# Shaping a nanobody against a mycothiol-dependent isomerase domain protein

Our target is the mycothiol-dependent maleylpyruvate isomerase metal-binding domain-containing protein from Actinomycetota.

Target sequence: MTGDGDLQWAVANEFSALADLLDGISDAEWDTPSLCEGWRIREVVAHVTMAARYPEDQFMARLRECAFDFTRLSNEIARSDAELATAELVANLRSDIMRRWTPPGGGYHGALNHVVIHGLDATVPLGVSGRVPEETMRVVLNDLTAGGGHSNFGIDIEGRGLRATDLEWSYGSGAELRGTGEDLALMICGRTLPAGRVEGEPL

Starting nanobody, numbered sequentially rather than by an antibody scheme: QVQLQESGGGLVQAGGSLRLSCAASGSIFGFIVSGWYRQAPGKQREFVAISLRGDTEFAGSVKGRFTISRDNAKNTVYLQMNSLEPEDTAVYYCNVINMIGEYWGQGTQVTVSA

In silico complex, binder last:
Amino acid sequence: MTGDGDLQWAVANEFSALADLLDGISDAEWDTPSLCEGWRIREVVAHVTMAARYPEDQFMARLRECAFDFTRLSNEIARSDAELATAELVANLRSDIMRRWTPPGGGYHGALNHVVIHGLDATVPLGVSGRVPEETMRVVLNDLTAGGGHSNFGIDIEGRGLRATDLEWSYGSGAELRGTGEDLALMICGRTLPAGRVEGEPL
Amino acid sequence: QVQLQESGGGLVQAGGSLRLSCAASGSIFGFIVSGWYRQAPGKQREFVAISLRGDTEFAGSVKGRFTISRDNAKNTVYLQMNSLEPEDTAVYYCNVINMIGEYWGQGTQVTVSA
């Protein structure tokens, strides 16, 4: 999966799969805490679909009003837009806008990483696993480890091996960490997982 | 390896120039806002310069002396600092924002001697 057409299909598939799953859960389940601290599943979905409601120019205007504090703006949008009806949030996940969306300058690799990781932030707390297709998970894991394993959260995997238990994928060498591809990706992105999900000497 | 790496700092005499670079690693999937901030010892971090899709803004204290630019092919942001003054002495931080997140560099020291 290396061409833009293949990646765009994977992005669209991830949004559709997430929409299908969340369409089937109760309003109370939408209030389940996510892997993003302080956000329920509804906030995560509001955040990941932000581009469906805020064209780039509108986002830029709001970012300027927020003195370019992305974290503050992101939280404000997530919290305000989490109050949308769940049917509307699901419709945003299914939108043509999100199917074709890329972060400015980030391409479909950026879009794919974004929807996969935030999708997991929502679905893991619901007890759902193994939903990300193997080839998509491999692309995300390769992207996350391409820069030597450093993430936005300063997670350092240098000198460690990583091995997926549910797909053919490994990275690095040294003392090995083993888990599902989904759990490894979440770990690299700094999420706190339930104990025992990843085996090996902790980072 | 950090996701944003500043370079180009150092010691320079008043009136001199420095060019700071901020290289974004491939794991940062593009950005729409880039900026520079600085922090002198004992002070709060303050705004220096920002670029939003080519539109630029500068702190009043640096306007006319500093320029900000970007090389999209290298995924790198630059701060050209001219006519440096001792008051410009600080750790300079690079910041980029995309619709996925916000990222900060570790900082580079600029020291301007009288």
């Amino acid at each position: 999966m290396t061409g833009d057409g293949d990646l765009q299909w994977a992005v669209a598939n991830e949004f559709s799969a997430l929409a299908d799953l969340l369409d089937g859960i109760s309003d109370a389940e939408w209030d389940t805490p996510s892997l993003c601290e302080g956000w329920r599943i509804r906030e995560v979905v509001a955040h990941v679909t932000m581009a469906a409601r805020y064209p780039e120019d509108q986002f830029m205007a709001r970012l300027r009003e927020c003195a370019f504090d992305f974290t503050r703006l992101s939280n404000e949008i997530a919290r305000s837009d989490a109050e949308l009806a769940t049917a509307e949030l699901v419709a945003n996940l299914r939108s043509d806008i999100m199917r074709r969306w890329t972060p400015p300058g980030g391409g479909y690799h950026g879009a794919l990483n974004h929807v996969v990781i935030h999708g997991l932030d929502a679905t893991v707390p619901l007890g759902v696993s193994g939903r990300v297709p193997e080839e998509t998970m491999r692309v995300v894991l390769n992207d996350l480890t391409a820069g030597g394993g450093h993430s936005n959260f300063g997670i350092d995997i240098e000198g460690r091996g990583l091995r997926a238990t549910d797909l053919e994928w490994s990275y690095g060498s040294g003392a090995e960490l083993r888990g599902t591809g989904e759990d490894l990706a979440l770990m690299i992105c700094g999420r706190t997982l339930p104990a025992g999900r990843v085996e090996g000497e902790p980072l | 390896q950090v996701q944003l790496q500043e370079s180009g700092g150092g010691l320079v005499q008043a009136g001199g120039s420095l060019r700071l670079s901020c290289a974004a690693s491939g794991s940062i999937f593009g950005f729409i806002v880039s900026g520079w901030y600085r922090q002198a010892p004992g002070k709060q971090r303050e705004f220096v310069a920002i670029s939003l899709r080519g539109d630029t803004e500068f702190a009043g204290s640096v306007k006319g002396r500093f320029t900000i630019s970007r090389d999209n092919a290298k995924n790198t942001v630059y701060l050209q600092m001219n006519s440096l003054e001792p008051e410009d002495t600080a750790v300079y931080y690079c910041n980029v924002i995309n619709m996925i997140g916000e990222y900060w560099g570790q900082g580079t020291q600029v020291t301007v001697s009288a």

Every structure and effect here comes from computational prediction, with nothing measured in a lab.

## Across the binder's CDR loops

In round 1, the binder takes I32M in CDR1 and E102F in CDR3, and the pair is predicted to be strongly deleterious. In the starting design, I32 rests against target F59, M60 and P104, while E102 lies on target F70, close to the like charge of D69. Removing that repulsion sounds attractive, yet the variant cannot be placed reliably on the target, and we can't tell which substitution is responsible. The starting design remains the parent, the best design so far, on which each round builds.

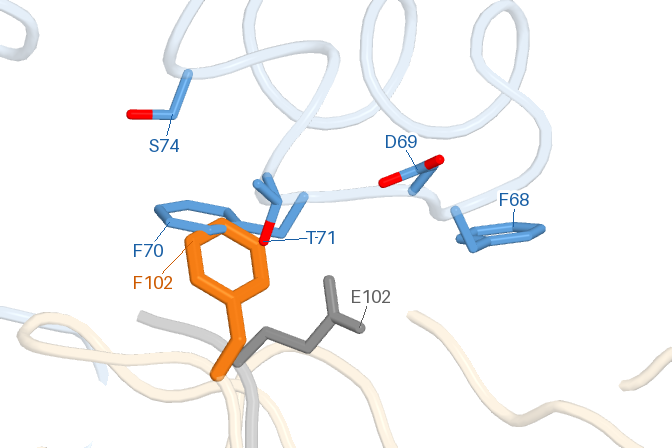
E102F is overlaid on the parent's pose near target F68, D69, F70 and T71, with the old side chain gray, the new one orange and target residues blue. Here and below, any dashes link polar atoms that lie close in one sampled model; the text follows the consensus of the predictions, so the two can differ.

Round 2 combines R53T in CDR2 with G101V in CDR3 and is predicted to be deleterious. Binder R53 forms a salt bridge with target E56; threonine offers an uncharged hydrogen bond instead and touches target P104. Where glycine grazed target F70, valine meets F153. The pose also shifts, adding some contacts but pulling binder I32 off target F59 and M60. Either that loss or the missing charge pair could be the cost.

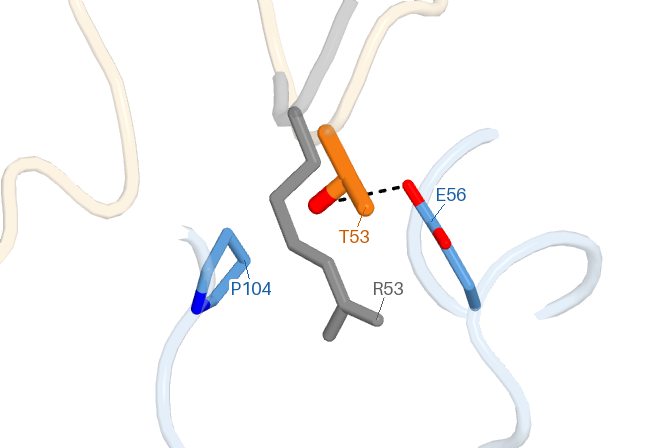
R53T appears beside target E56 and P104, with the parent overlaid on the new pose.

Round 3 brings I32L in CDR1 and G101E in CDR3, which are predicted to be beneficial. Leucine keeps the contacts with target F59, M60 and P104 and extends to E56. Glutamate, like the glycine before it, only brushes target F70. Leucine's shape may suit this largely hydrophobic patch better, although a few contacts disappear elsewhere and neither substitution is tested alone. Both go into the new parent.

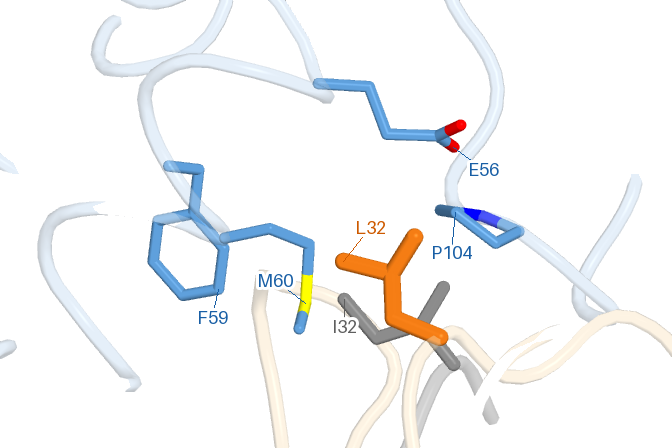
I32L is shown among target E56, F59, M60 and P104.

In round 4, E57H in CDR2 and E102L in CDR3 are predicted to be strongly deleterious. Binder E57 pairs with target R64, and histidine trades that salt bridge for contact with target F68. Leucine at 102 still lies against target F70 but has no polar tip. Packing apparently fails to make up for what one or both glutamates supply, and we keep the parent.

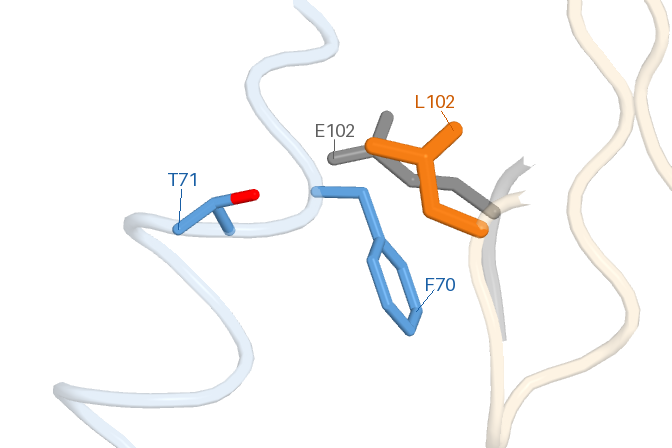
E102L is shown next to target F70 and T71.

Round 5 introduces G30E in CDR1 and N98M in CDR3, a combination predicted to be beneficial. Binder position 30 stays at the fringe of target P104 and G105. At 98, asparagine hardly reaches target P103 and P104, whereas methionine settles against P104, plausibly because a flexible nonpolar chain suits a proline ring. Elsewhere, binder F47 gains target A67 and F68, and binder I97 gains target F59. We carry both substitutions forward.

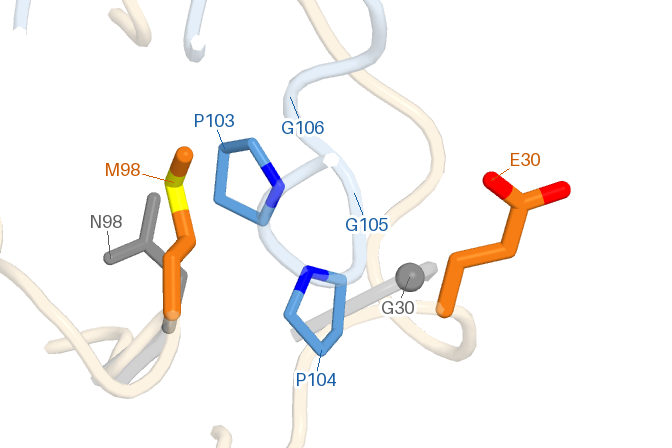
N98M and G30E are shown along target P103, P104, G105 and G106.

Round 6 pairs R53G in CDR2 with I97L in CDR3, and the result is predicted to be strongly deleterious. In the parent, R53 bridges to target E56, and I97 sits among target F59, L63 and F70. Glycine cannot make that bridge, and leucine branches differently, which could disturb the hydrophobic fit. With no dependable structure for the variant, these explanations remain inferences. The parent stands.

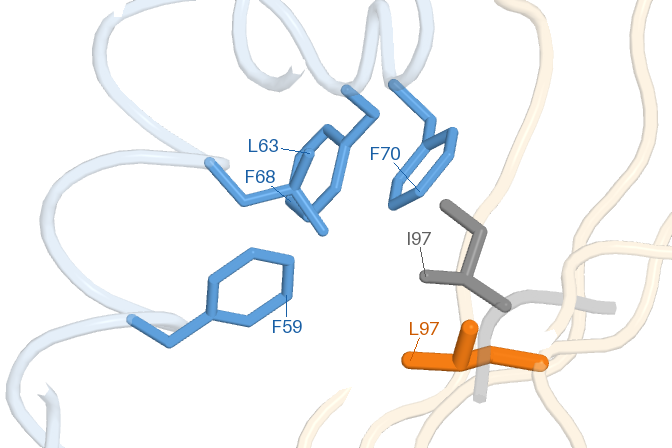
I97L is overlaid on the parent's pose among target F59, L63, F68 and F70.

## CDR3 and the contacts around it

Round 7 makes two conservative substitutions in CDR3, I100V and E102Q, and they are predicted to be beneficial. Valine keeps isoleucine's contacts with target M50, W101 and H114, gives up P103, and gains a backbone hydrogen bond to target H47. Next door, binder M99 picks up target M50, although binder I97 loses target F59.

Glutamine at 102 does what glutamate does in this parent: it lies on target F70, hydrogen-bonds to T71 and makes a backbone hydrogen bond to N152. The smaller valine may let the loop seat better, and the neutral amide may be more comfortable near target D69. We can't separate these effects, and both substitutions join the parent.

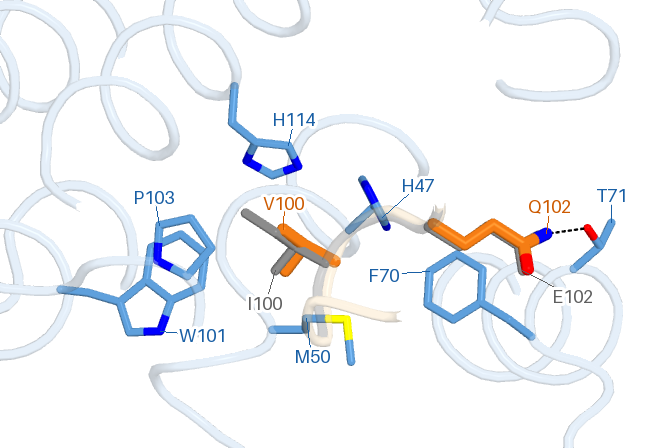
I100V and E102Q are shown with target H47, M50, F70, T71, W101 and H114.

For round 8, we have F31V in CDR1 and R53N in CDR2, predicted to be deleterious. Binder F31 rests on target G105, which the shorter valine scarcely reaches. Asparagine at 53 loses the salt bridge to target E56 and finds no lasting partner. Both substitutions are dropped. Threonine, glycine and asparagine now all point to a need for arginine's reach and charge, though each comes with a second change.

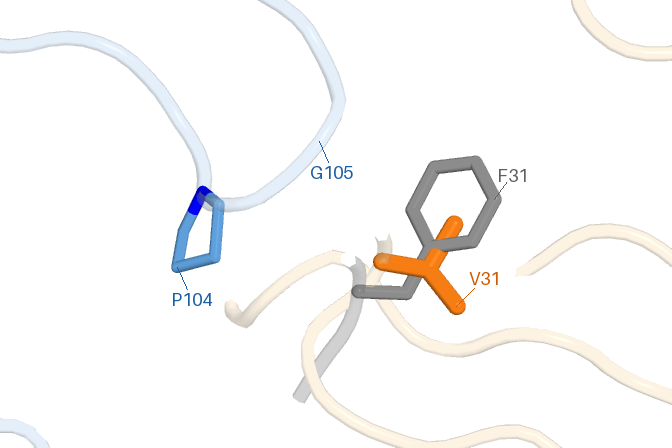
F31V is shown beside target P104 and G105.

Round 9 tries V100I and E101L in CDR3, and this is predicted to be strongly deleterious. Isoleucine still contacts target M50, W101 and H114, but the backbone hydrogen bond to H47 disappears, as does the contact between binder M99 and target M50. That reverses the structural gains of round 7. Binder E101, which by now touches target H114, becomes a leucine that also reaches P103 and G110. So broader hydrophobic contact need not make a better design, and the parent stays.

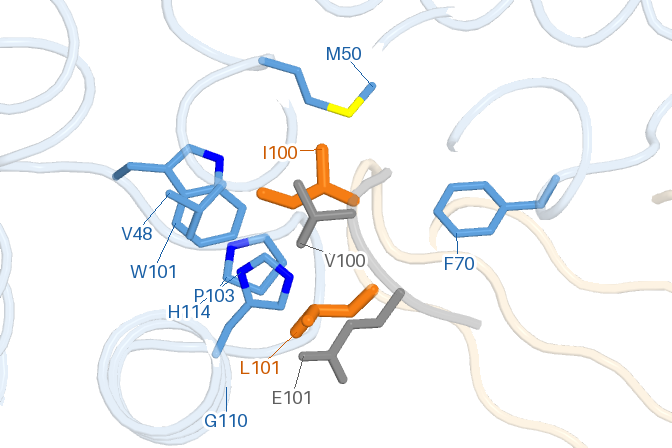
V100I and E101L are shown with target M50, W101, P103, G110 and H114.

In round 10, the CDR3 substitutions E101P and Q102D are predicted to be strongly deleterious. The parent's E101 touches target H114, and its Q102 engages target F70, T71 and N152. The variant yields no trustworthy complex and is set aside. Proline may restrict the loop's backbone, while aspartate shortens the reach toward T71 and restores a negative charge.

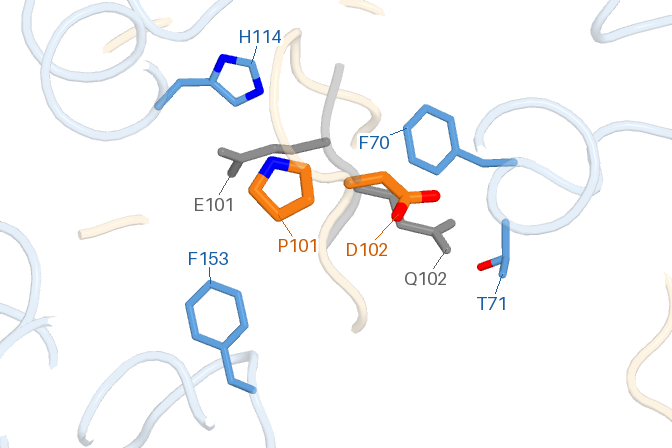
Q102D and E101P are overlaid on the parent's pose near target F70, T71, H114 and F153.

Round 11 puts L32M in CDR1 alongside V100F in CDR3, a pairing predicted to be strongly deleterious. The variant's placement is uncertain, so we reason from the parent, which we retain. Its V100 fits against target M50, W101 and H114, where a phenyl ring may be too bulky. Its L32 covers the patch around target F59 and M60, where unbranched methionine may fit less well, consistent with round 1.

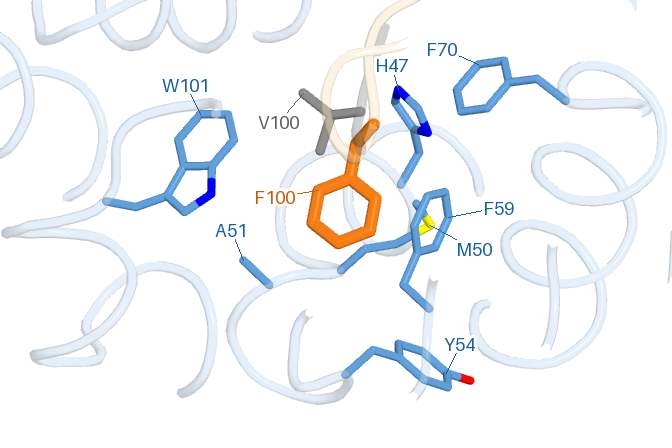
V100F is shown among target H47, M50, A51, Y54, F59 and W101.

With round 12 come E57D in CDR2 and E101P in CDR3, together predicted to be strongly deleterious. Binder E57 lies against target R64 and F68 and forms a salt bridge with the arginine. Aspartate keeps the charge but may fall short. Proline could also distort the loop beside target H114, and this variant, like the earlier one with proline, has no reliable placement. We can't single out aspartate, and the parent is unchanged.

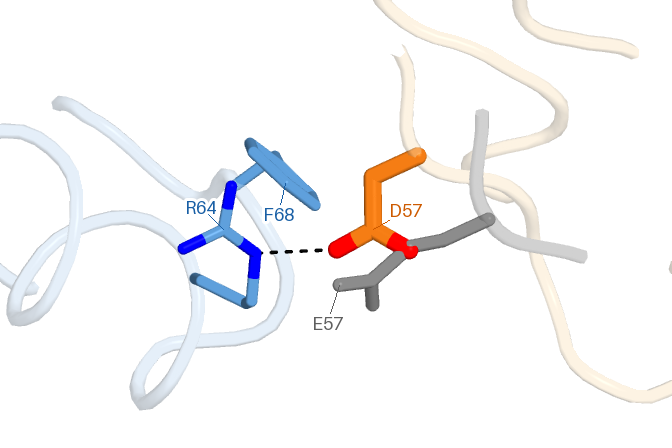
E57D is shown near target R64 and F68.

## The edges of CDR1 and CDR2

Round 13 makes F29S in CDR1 and F58Y in CDR2, which are predicted to be beneficial. Neither position holds a stable target contact before or after, although F29 did touch the target in the starting design. Elsewhere, binder Q1, Q3 and E101 lose their packing against target L144, G147 and H114, respectively. The contacts don't explain this gain. Both substitutions enter the parent.

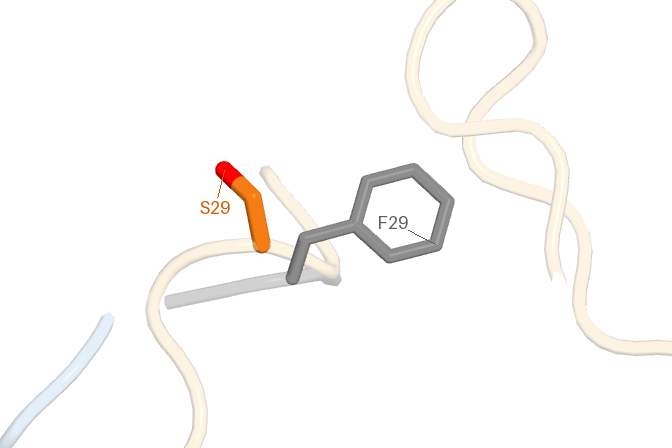
F29S is shown with no target residue near enough to draw.

In round 14, S34V in CDR1 and D55E in CDR2 are predicted to be neutral. Binder position 34 has no persistent target contact with either side chain. At 55, the longer glutamate forms a salt bridge to target R64 that aspartate lacks. Perhaps it adds little because binder E57 already pairs with that arginine. We stay with the parent.

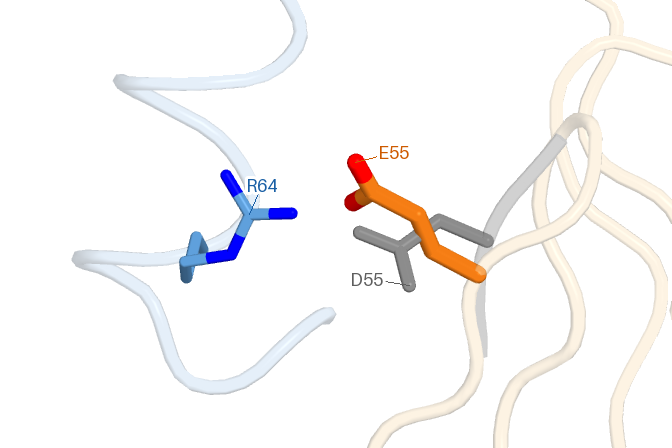
D55E is shown beside target R64.

## The CDR1 and CDR3 face

Round 15 combines V33N in CDR1 with M98N in CDR3 and is predicted to be strongly deleterious. Binder V33 leans on target M60, which asparagine only skims. At 98, the contacts move from target P103 and G105 to P103 and P104. The losses spread: binder F47 leaves target A67, binder M99 leaves target W101, and binder Q102 loses its backbone hydrogen bond to target N152. Polar amides seem a poor match for these nonpolar surfaces, and neither is kept.

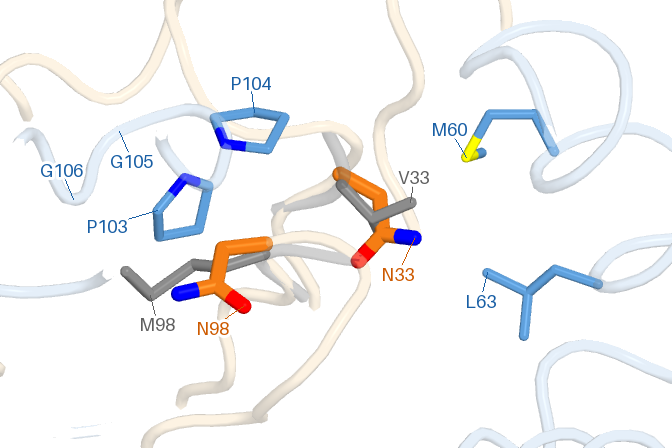
M98N and V33N are shown with target M60, L63, P103, P104 and G105.

In round 16, I97V and Q102G, both in CDR3, are predicted to be strongly deleterious. Valine trims a side chain that contacts target L63 and F70. Glycine removes one that lies on F70 and hydrogen-bonds to target T71. Together they may leave F70 poorly covered, though the variant's pose is too uncertain to confirm it. The parent remains.

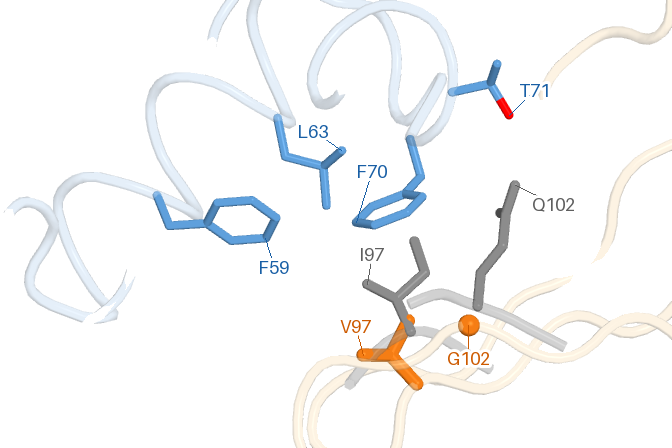
Q102G and I97V are overlaid on the parent's pose near target F59, L63, F70 and T71.

Round 17 joins V100R with Q102G in CDR3, and the outcome is predicted to be strongly deleterious. Arginine would bring a long, charged chain into valine's site against target M50, W101 and H114, while glycine again removes the side chain facing target F70 and T71. No credible complex emerges to distinguish these explanations, and we keep the parent.

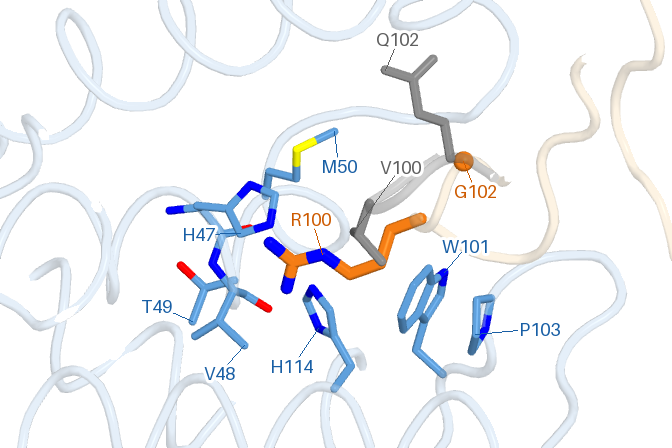
V100R and Q102G are overlaid on the parent's pose near target H47, M50, W101, P103 and H114.

## The whole interface

The best design overall comes from round 13 and is predicted to be far better than the start. It carries F29S, G30E, I32L, F58Y, N98M, I100V, G101E and E102Q, and its complex is modelled with confidence.

Final sequence: QVQLQESGGGLVQAGGSLRLSCAASGSISEFLVSGWYRQAPGKQREFVAISLRGDTEYAGSVKGRFTISRDNAKNTVYLQMNSLEPEDTAVYYCNVIMMVEQYWGQGTQVTVSA

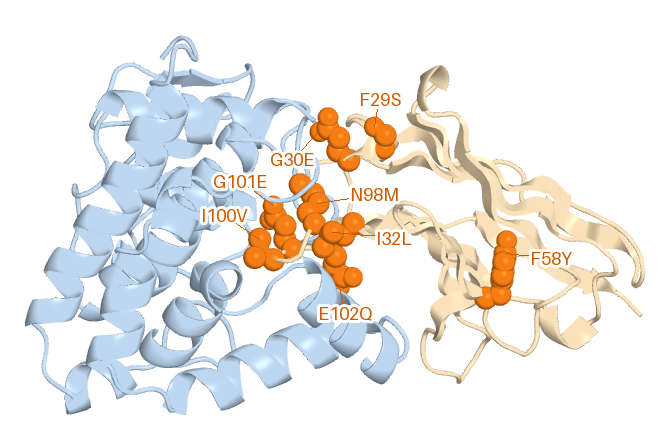
The final complex shows the target in pale blue and the binder in pale orange, with side chains that differ from the start as orange spheres.

So what does this target want? Every substitution comes in a pair, so the preferences at single positions are inferred.

The predictions favor a closely fitted hydrophobic center. Binder L32, V33 and L52 cover the patch at target F59 and M60, and binder I97 meets target L63 and F70. Binder M98 lies along target P103 and G105, while binder M99 reaches target A51, Y54, F59 and W101. Target F68 is held by binder I50 and the framework residues Y37 and F47. At binder position 100, the preference is for a small, branched valine, accompanied by a backbone hydrogen bond to target H47.

Around that center, the predictions favor polar side chains long enough to reach their partners: binder R53 for target E56, binder E57 for target R64, and a neutral binder Q102 for target T71.

They disfavor designs that give up those salt bridges, put methionine at binder position 32, reshape I97, or add bulk or charge at 100. The same goes for proline or a hydrophobic residue at 101, a shorter or nonpolar residue at 102, and asparagine at 33 and 98. An added contact is no guarantee of better predicted binding, so check what each substitution takes away as well.